Engineer: A phenylalanine near the end of the target's last helix stands out at this site, with the binder's helices meeting around it. The target is a restriction endonuclease from Enterobacteriaceae, possibly just one domain.

Target sequence: MLERIKTLPGFPQKISYLRKIDPFVFEELLLHAFEDAGFKITRNAKYTGDGGIDGRFSIDGRKFLIQAKRYSSWVSTAHIQQLDALAKKDNSFAVFCHTGKTRKQTLEAYKAHKRVMIISGEALISLVEGDTRLASRLRTFAGQ

Starting minibinder: SEELRNELRELTLAFDEFINDFLEKAGKKRKKKGKKEESDDEKAARKLWRAFDDLIIAILKAQ

This is the structural model for those sequences.
């Protein structure tokens, strides 16, 4: 799985591959990528009523929810709002990893929902390919 | 500051979307022409994305 994506020639092939794999495989691929980046992941396979939270981790005492969602088109702004509300209830941040596309409305929802951190496109590909720089990005955006 | 952190968070998403949209469109055009390898423009965009990410992290770490 991971080795296959590294052999693809560029962004369109890699993102198309991620958009076509089995949703459960996509979720596990992302959780594994976080583990390879050095995060200690608690998988959330039986989380009920959660809007699809796949796992969680902590950095320096700050909690993060992980949601990996395989989209083929536009990201729902309602989904960003729901994820932010869940993160607020859990007193955490939420990392939303998706294969979809964003619009002006997505950016507006993102500005309004500051607990959500979006990883998509080139950032998503870099994460699954083993780039550990994302840990620094997440740590800095959560504060401290 | 919290304000700077939020501004950079928003800017990062906007920049990511610009790069991702550029790479997807350029790659689709290239694929329609039967070319599999990335063009120089695509390679440059990825280098810029990486440099931008490094800058944002450096700015925030200096806080």
């Amino acid at each position: 799985m991971l080795e296959r994506i590294k052999t693809l020639p560029g962004f369109p092939q890699k993102i198309s591959y991620l958009r076509k794999i089995d949703p459960f495989v996509f979720e596990e691929l992302l959780l594994h990528a976080f583990e390879d980046a050095g995060f200690k992941i608690t998988r959330n396979a039986k989380y009920t009523g959660d809007g699809g939270i796949d796992g969680r981790f902590s950095i320096d005492g700050r909690k993060f929810l992980i949601q990996a969602k395989r989209y083929s088109s536009w990201v729902s702004t309602a989904h960003i709002q729901q994820l932010d509300a869940l993160a607020k209830k859990d007193n955490s941040f939420a990392v939303f990893c998706h294969t979809g596309k964003t619009r002006k409305q997505t950016l507006e929802a993102y500005k309004a929902h500051k607990r959500v951190m979006i990883i998509s496109g080139e950032a998503l590909i870099s994460l699954v390919e083993g780039d550990t720089r994302l840990a620094s990005r997440l740590r800095t955006f959560a504060g401290q | 500051s919290e304000e700077l952190r939020n501004e950079l968070r928003e800017l990062t998403l906007a920049f990511d979307e610009f790069i991702n949209d550029f790479l997807e469109k350029a790659g689709k055009k290239r694929k329609k022409k039967g070319k599999k390898e990335e063009s120089d423009d695509e390679k440059a965009a990825r280098k810029l994305w990486r440099a931008f990410d490094d800058l944002i992290i450096a700015i925030l770490k200096a806080q």

Analyst: That residue is Phe141. All structures and binding outcomes here are computed, and none has experimental support.

Engineer: The first candidate makes the binder edits E10D, E17V, N20D and K47A. Glu10 meets the target's Lys111, Glu17 hydrogen-bonds to its Thr102, and Asn20 contacts its Phe11, Gly121 and Glu122 backbone. Lys47 is free. What happens?

Analyst: It is predicted to bind better and becomes the working design. Asp10 and Asp20 keep those contacts, while Val17 rests against Thr102 without the hydrogen bond. Valine may suit threonine's methyl group, but no edit is isolated.

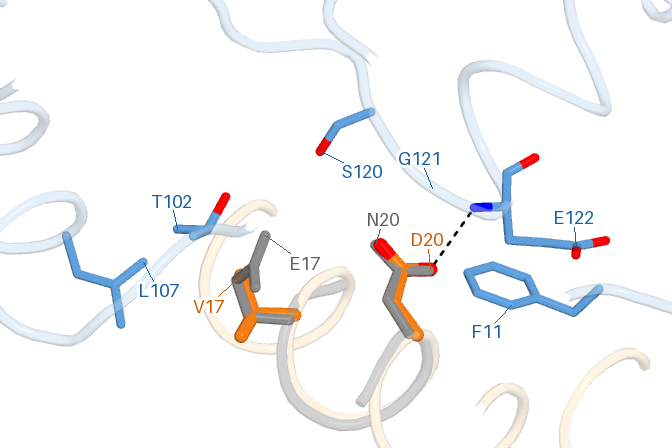
N20D and E17V near the target's Phe11, Thr102 and Glu122, with old side chains gray, new ones orange and target residues blue. These views use one predicted model apiece and draw its polar contacts as dashes; a bond that most other predictions lack is treated as absent in the text.

Engineer: What about L48V and I56V, in the second helix? Leu48 has no lasting partner, and Ile56 leans on the target's Phe141.

Analyst: The pair is predicted to boost binding and carries forward. Val56 still reaches Phe141, and the binder's Arg50 gains a salt bridge to the target's Asp131. Smaller side chains may let the helix settle differently.

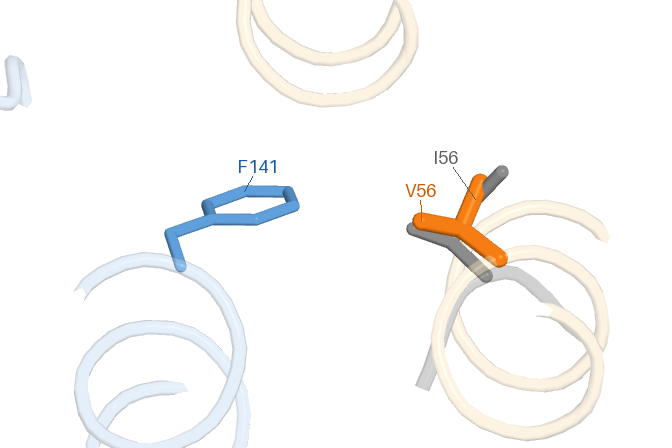
I56V beside the target's Phe141.

Engineer: Next come K25E, K31A, I57T and K61A. The lysines make no sustained contact, and Ile57 touches the target's Ser136.

Analyst: This is predicted to bind better, so it is now the working design. Ala31 grazes the target's Gln13 and Thr57 its Thr140, while the binder's Arg30 bonds to the target's Pro9 backbone. Shedding positive charge may suit a site rich in lysine and arginine.

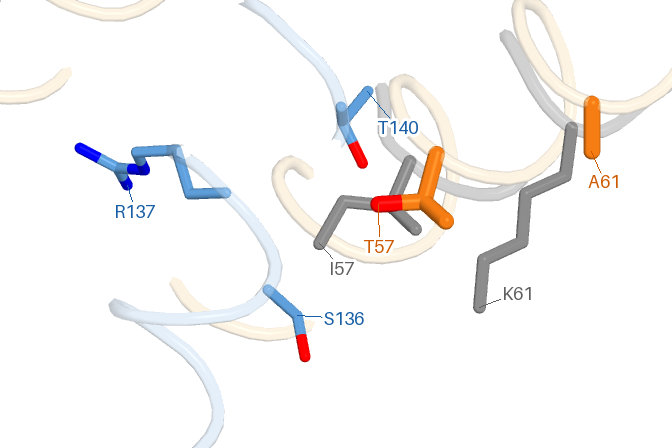
I57T and K61A near the target's Ser136, Arg137 and Thr140.

Engineer: And D10S, L13V, D16W and R30M? Asp10 pairs with the target's Lys114, Asp16 with its Arg137, and Arg30 holds its Pro9 backbone. Leu13 nestles among its Leu107, Tyr110 and Ile118.

Analyst: Predicted binding is far worse. The binder cannot be placed reliably, so new contacts are unknown. Removing salt bridges while shrinking a hydrophobic anchor may be too much.

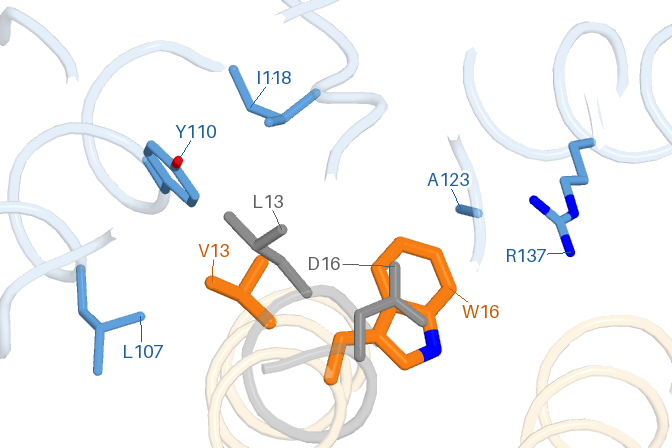
L13V and D16W by the target's Leu107, Tyr110, Ile118 and Arg137.

Engineer: Take D10Y, T12S, K36D and T57L. On the target, Asp10 meets Lys111 and Lys114, Thr12 meets Arg137 and Phe141, Lys36 brushes Pro9, and Thr57 brushes Thr140.

Analyst: They are predicted to diminish binding sharply. Tyr10 reaches Leu107 and Leu57 reaches Ser136, but the Lys114 salt bridge goes and Ser12 misses Arg137. Those losses may outweigh the added packing.

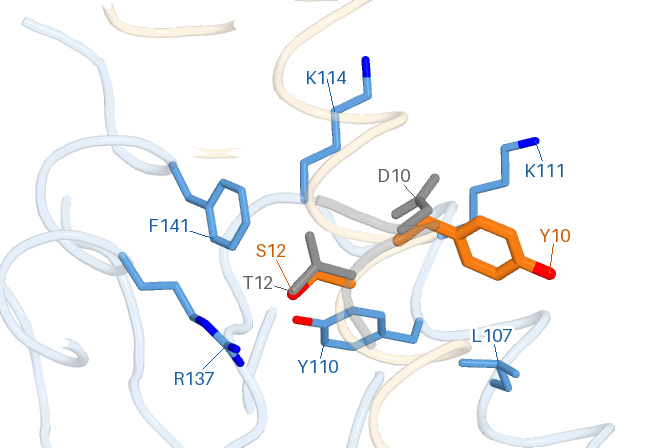
D10Y and T12S near the target's Lys111, Lys114, Arg137 and Phe141.

Engineer: How about L13M, E38L, R50Y and D54Q? Leu13 fills its hydrophobic patch and Glu38 skims the target's Pro9 and Gly10. Arg50 and Asp54 pair with its Asp131 and Arg133, respectively.

Analyst: That candidate is predicted to bind worse. Met13 and Leu38 keep the same neighbors, but Tyr50 and Gln54 only touch Arg133. The lost salt bridges are a plausible cause.

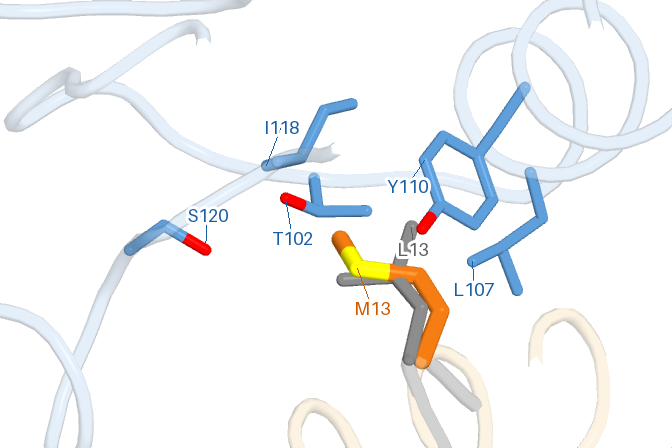
L13M among the target's Leu107, Tyr110 and Ile118.

Engineer: Consider R9I with D20Y. Arg9 hydrogen-bonds to the target's backbone at Tyr110, His113 and Val116 and touches its Phe141. Asp20 bonds to its Glu122 backbone.

Analyst: A large drop in binding is predicted, and the binder shifts. Ile9 keeps only Phe141, while Tyr20 trades Glu122 for a bond to the target's Arg19. Isoleucine's side chain cannot donate hydrogen bonds, which may matter here.

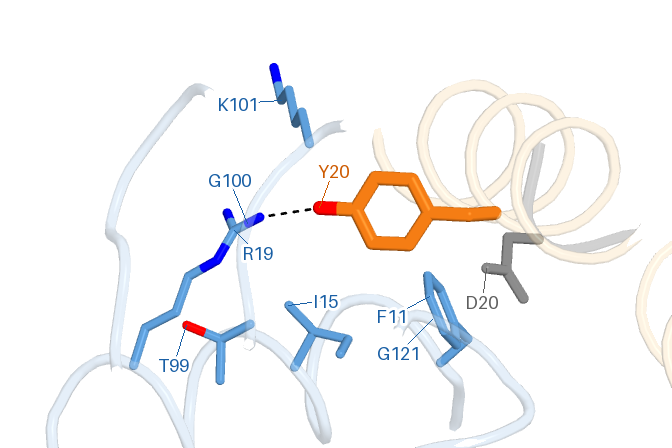
D20Y near the target's Phe11, Arg19 and Lys101.

Engineer: What of L8F, R9Q, A14G and D20N? Leu8 grazes the target's Phe141 and Ala14 its Leu107, while Arg9 and Asp20 hold its backbone.

Analyst: These are predicted to diminish binding. Phe8 loses contact, Gln9 retains only Phe141, and Asn20 behaves like Asp20. The missing backbone bonds may contribute, and glycine could loosen the helix.

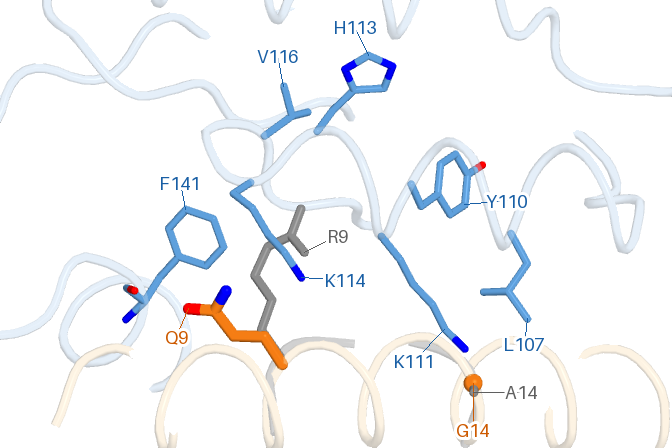
R9Q and A14G near the target's Leu107, Tyr110, Val116 and Phe141.

Engineer: Suppose R9Q and D20Y, at those backbone-bonding positions, join E24D and D53E. Glu24 lies against the target's Phe11 and Pro12, and Asp53 pairs with its Arg137.

Analyst: Predicted binding is about level, and the working design stays. Gln9 bonds to the target's Val116 backbone, Tyr20 bonds to its Arg19, and Asp24 loses Pro12. Glu53 keeps its bridge and also touches the target's Arg133. Gains may offset losses, so neither Arg9 nor Asp20 looks indispensable.

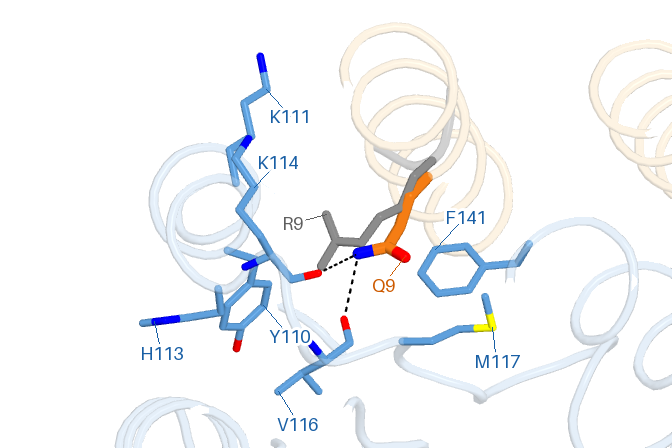
R9Q beside the target's Tyr110, His113 and Val116.

Engineer: Now L8I, L13Y, D16E and E24D. On the target, Leu8 skims Phe141, Leu13 sits by Tyr110, Asp16 pairs with Arg137, and Glu24 covers Phe11 and Pro12.

Analyst: It is predicted to bind much worse. Ile8 loses contact and Asp24 loses Pro12, though Glu16 keeps the bridge and Tyr13 adds the target's Thr102. Larger residues at 13 and 16 may disturb the fit.

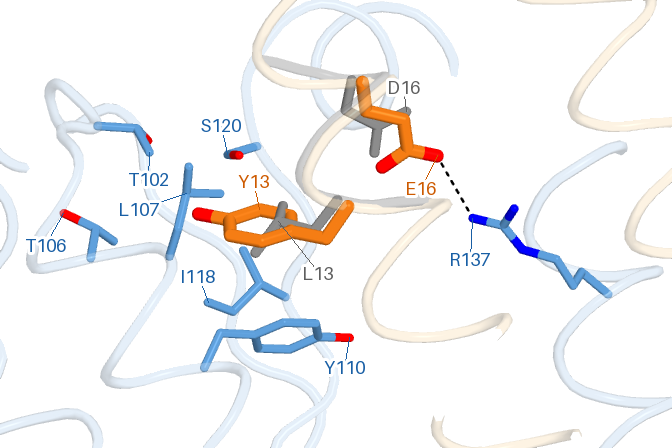
L13Y and D16E near the target's Thr102, Tyr110, Ile118 and Arg137.

Engineer: And L23N with E24D? Both old residues flank the target's Phe11, with Leu23 also reaching its Glu122 and Glu24 its Pro12.

Analyst: Together they are predicted to diminish binding greatly. Each now touches only Phe11. Since E24D also appears in the level candidate, suspicion falls on polar asparagine replacing leucine beside an aromatic ring.

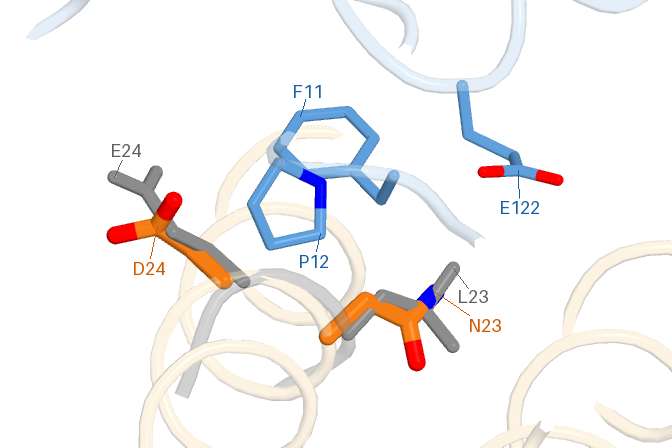
L23N and E24D by the target's Phe11, Pro12 and Glu122.

Engineer: What do D16Q and D54Q do? The aspartates pair with the target's Arg137 and Arg133, respectively.

Analyst: The candidate is predicted to bind far worse. Gln16 bonds to the target's Ser120 instead, and Gln54 hardly reaches Arg133. Neutral amides seem poor substitutes for acids facing these arginines.

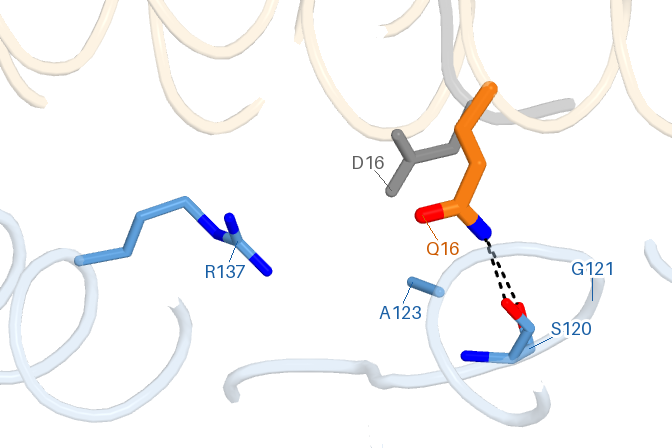
D16Q near the target's Ser120 and Arg137.

Engineer: Then R5L, L23A, E24D and E38A? On the target, Arg5 rests on Phe141 and Gly143, Leu23 and Glu24 flank Phe11, and Glu38 brushes Pro9 and Gly10.

Analyst: Worse binding is predicted. Leu5 loses the target, Ala23 and Asp24 keep only Phe11, and Ala38 just grazes Pro9. The shorter side chains probably leave both ends of the site less covered.

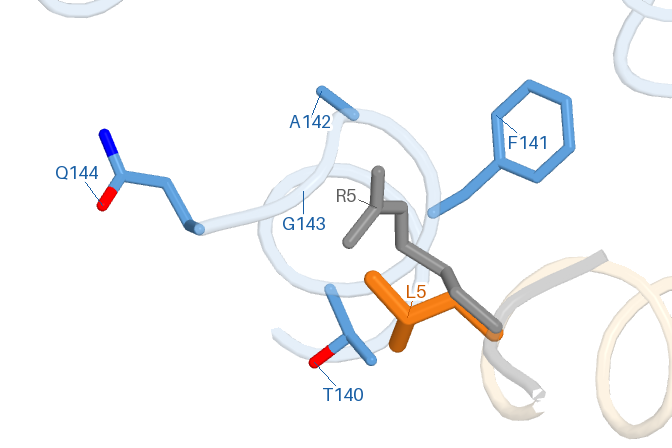
R5L near the target's Phe141 and Gly143.

Engineer: Try L8F with E24I. Leu8 lightly touches the target's Phe141, and Glu24 spans its Phe11 and Pro12.

Analyst: This is predicted to diminish binding. Phe8 gains nothing, and Ile24 misses Pro12, as does the binder's Lys28. A weaker hold on that target loop may be responsible.

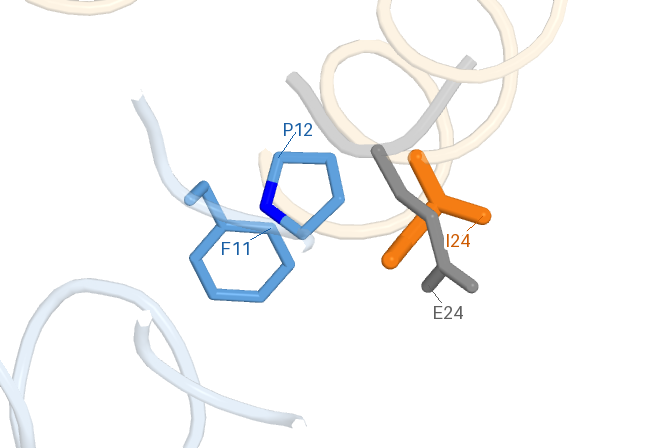
E24I beside the target's Phe11 and Pro12.

Engineer: How do V17W, D20F, K36M and V56F fare? On the target, Val17 touches Thr102, Asp20 bonds to the Glu122 backbone, Lys36 skims Pro9, and Val56 meets Phe141.

Analyst: They are predicted to bind much worse. Trp17 spreads to the target's Arg103 and Leu107, but Phe20 loses the backbone bond and Phe56 loses Phe141. So much added bulk may prevent close seating.

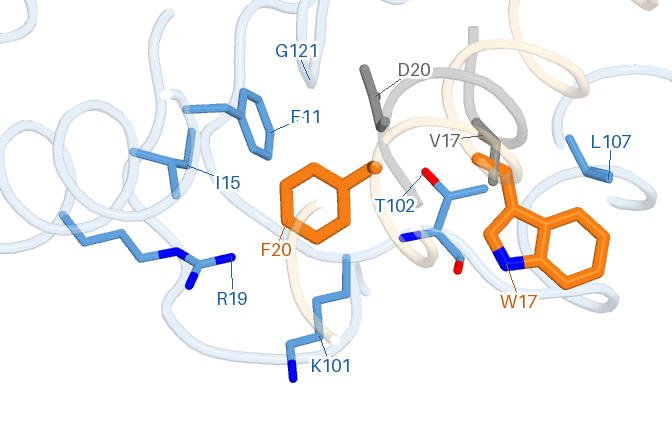
D20F and V17W near the target's Phe11, Thr102 and Leu107.

Engineer: What about R9Y, D16Y, R46H and W49M? Arg9 holds the target's backbone, Asp16 pairs with its Arg137 and Arg46 with its Glu122. Trp49 covers its Glu122, Ala123, Ser126 and Leu134.

Analyst: Binding is predicted to diminish steeply. Tyr9 bonds to the target's backbone at Val116 and Ile118, but both salt bridges go and Met49 keeps only Glu122. Lost charge pairing and coverage probably both contribute.

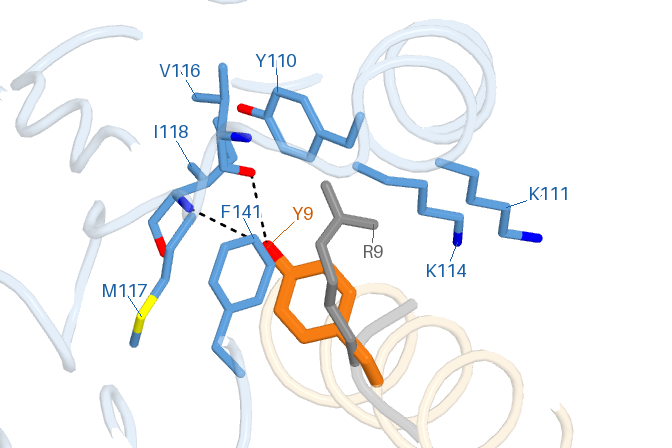
R9Y near the target's Val116, Ile118 and Phe141.

Engineer: And E38Q with R46K? Glu38 skims the target's Pro9 and Gly10, and Arg46 pairs with its Glu122.

Analyst: Predicted binding is essentially unchanged, so the working design stands. Gln38 still brushes Pro9 and Lys46 keeps the salt bridge, suggesting that either positive residue serves.

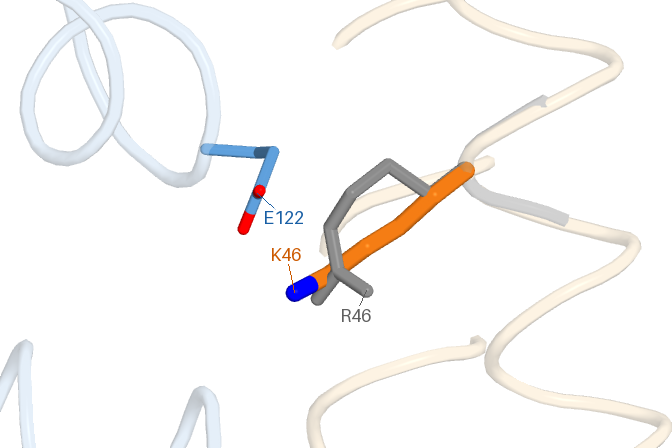
R46K beside the target's Glu122.

Engineer: Which design is best overall?

Analyst: The third candidate, which carries E10D, E17V, N20D, K25E, K31A, K47A, L48V, I56V, I57T and K61A. It is predicted to bind far better than the start.

Final sequence: SEELRNELRDLTLAFDVFIDDFLEEAGKKRAKKGKKEESDDEKAARAVWRAFDDLVTAILAAQ

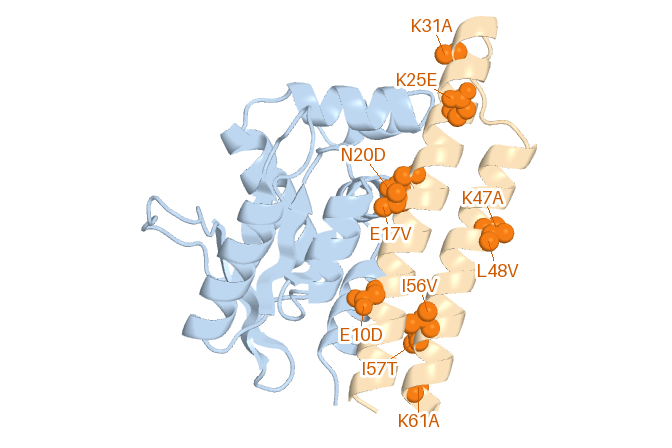
The final complex, with the target pale blue, the binder pale orange and side chains that differ from the start as orange spheres.

Engineer: So what does this target want from a binder?

Analyst: The predictions favor acids facing its basic residues: Asp16 and an acid at 53 for Arg137, Asp54 for Arg133, and Asp10 for Lys114. They favor a positive residue at 46 for its Glu122, Arg50 for its Asp131, and a hydrogen-bond donor at 9, preferably arginine, for its backbone.

For packing, they favor Leu13 in the target's Leu107, Tyr110 and Ile118 patch, Leu23 against its Phe11, and Trp49 over its Ala123. The binder's Arg5, Thr12, Val56 and Leu60 surround Phe141.

They argue against neutralizing those acids, making position 23 polar, or loading the interface with extra aromatic bulk. Because edits come in groups, each single-position preference remains an inference.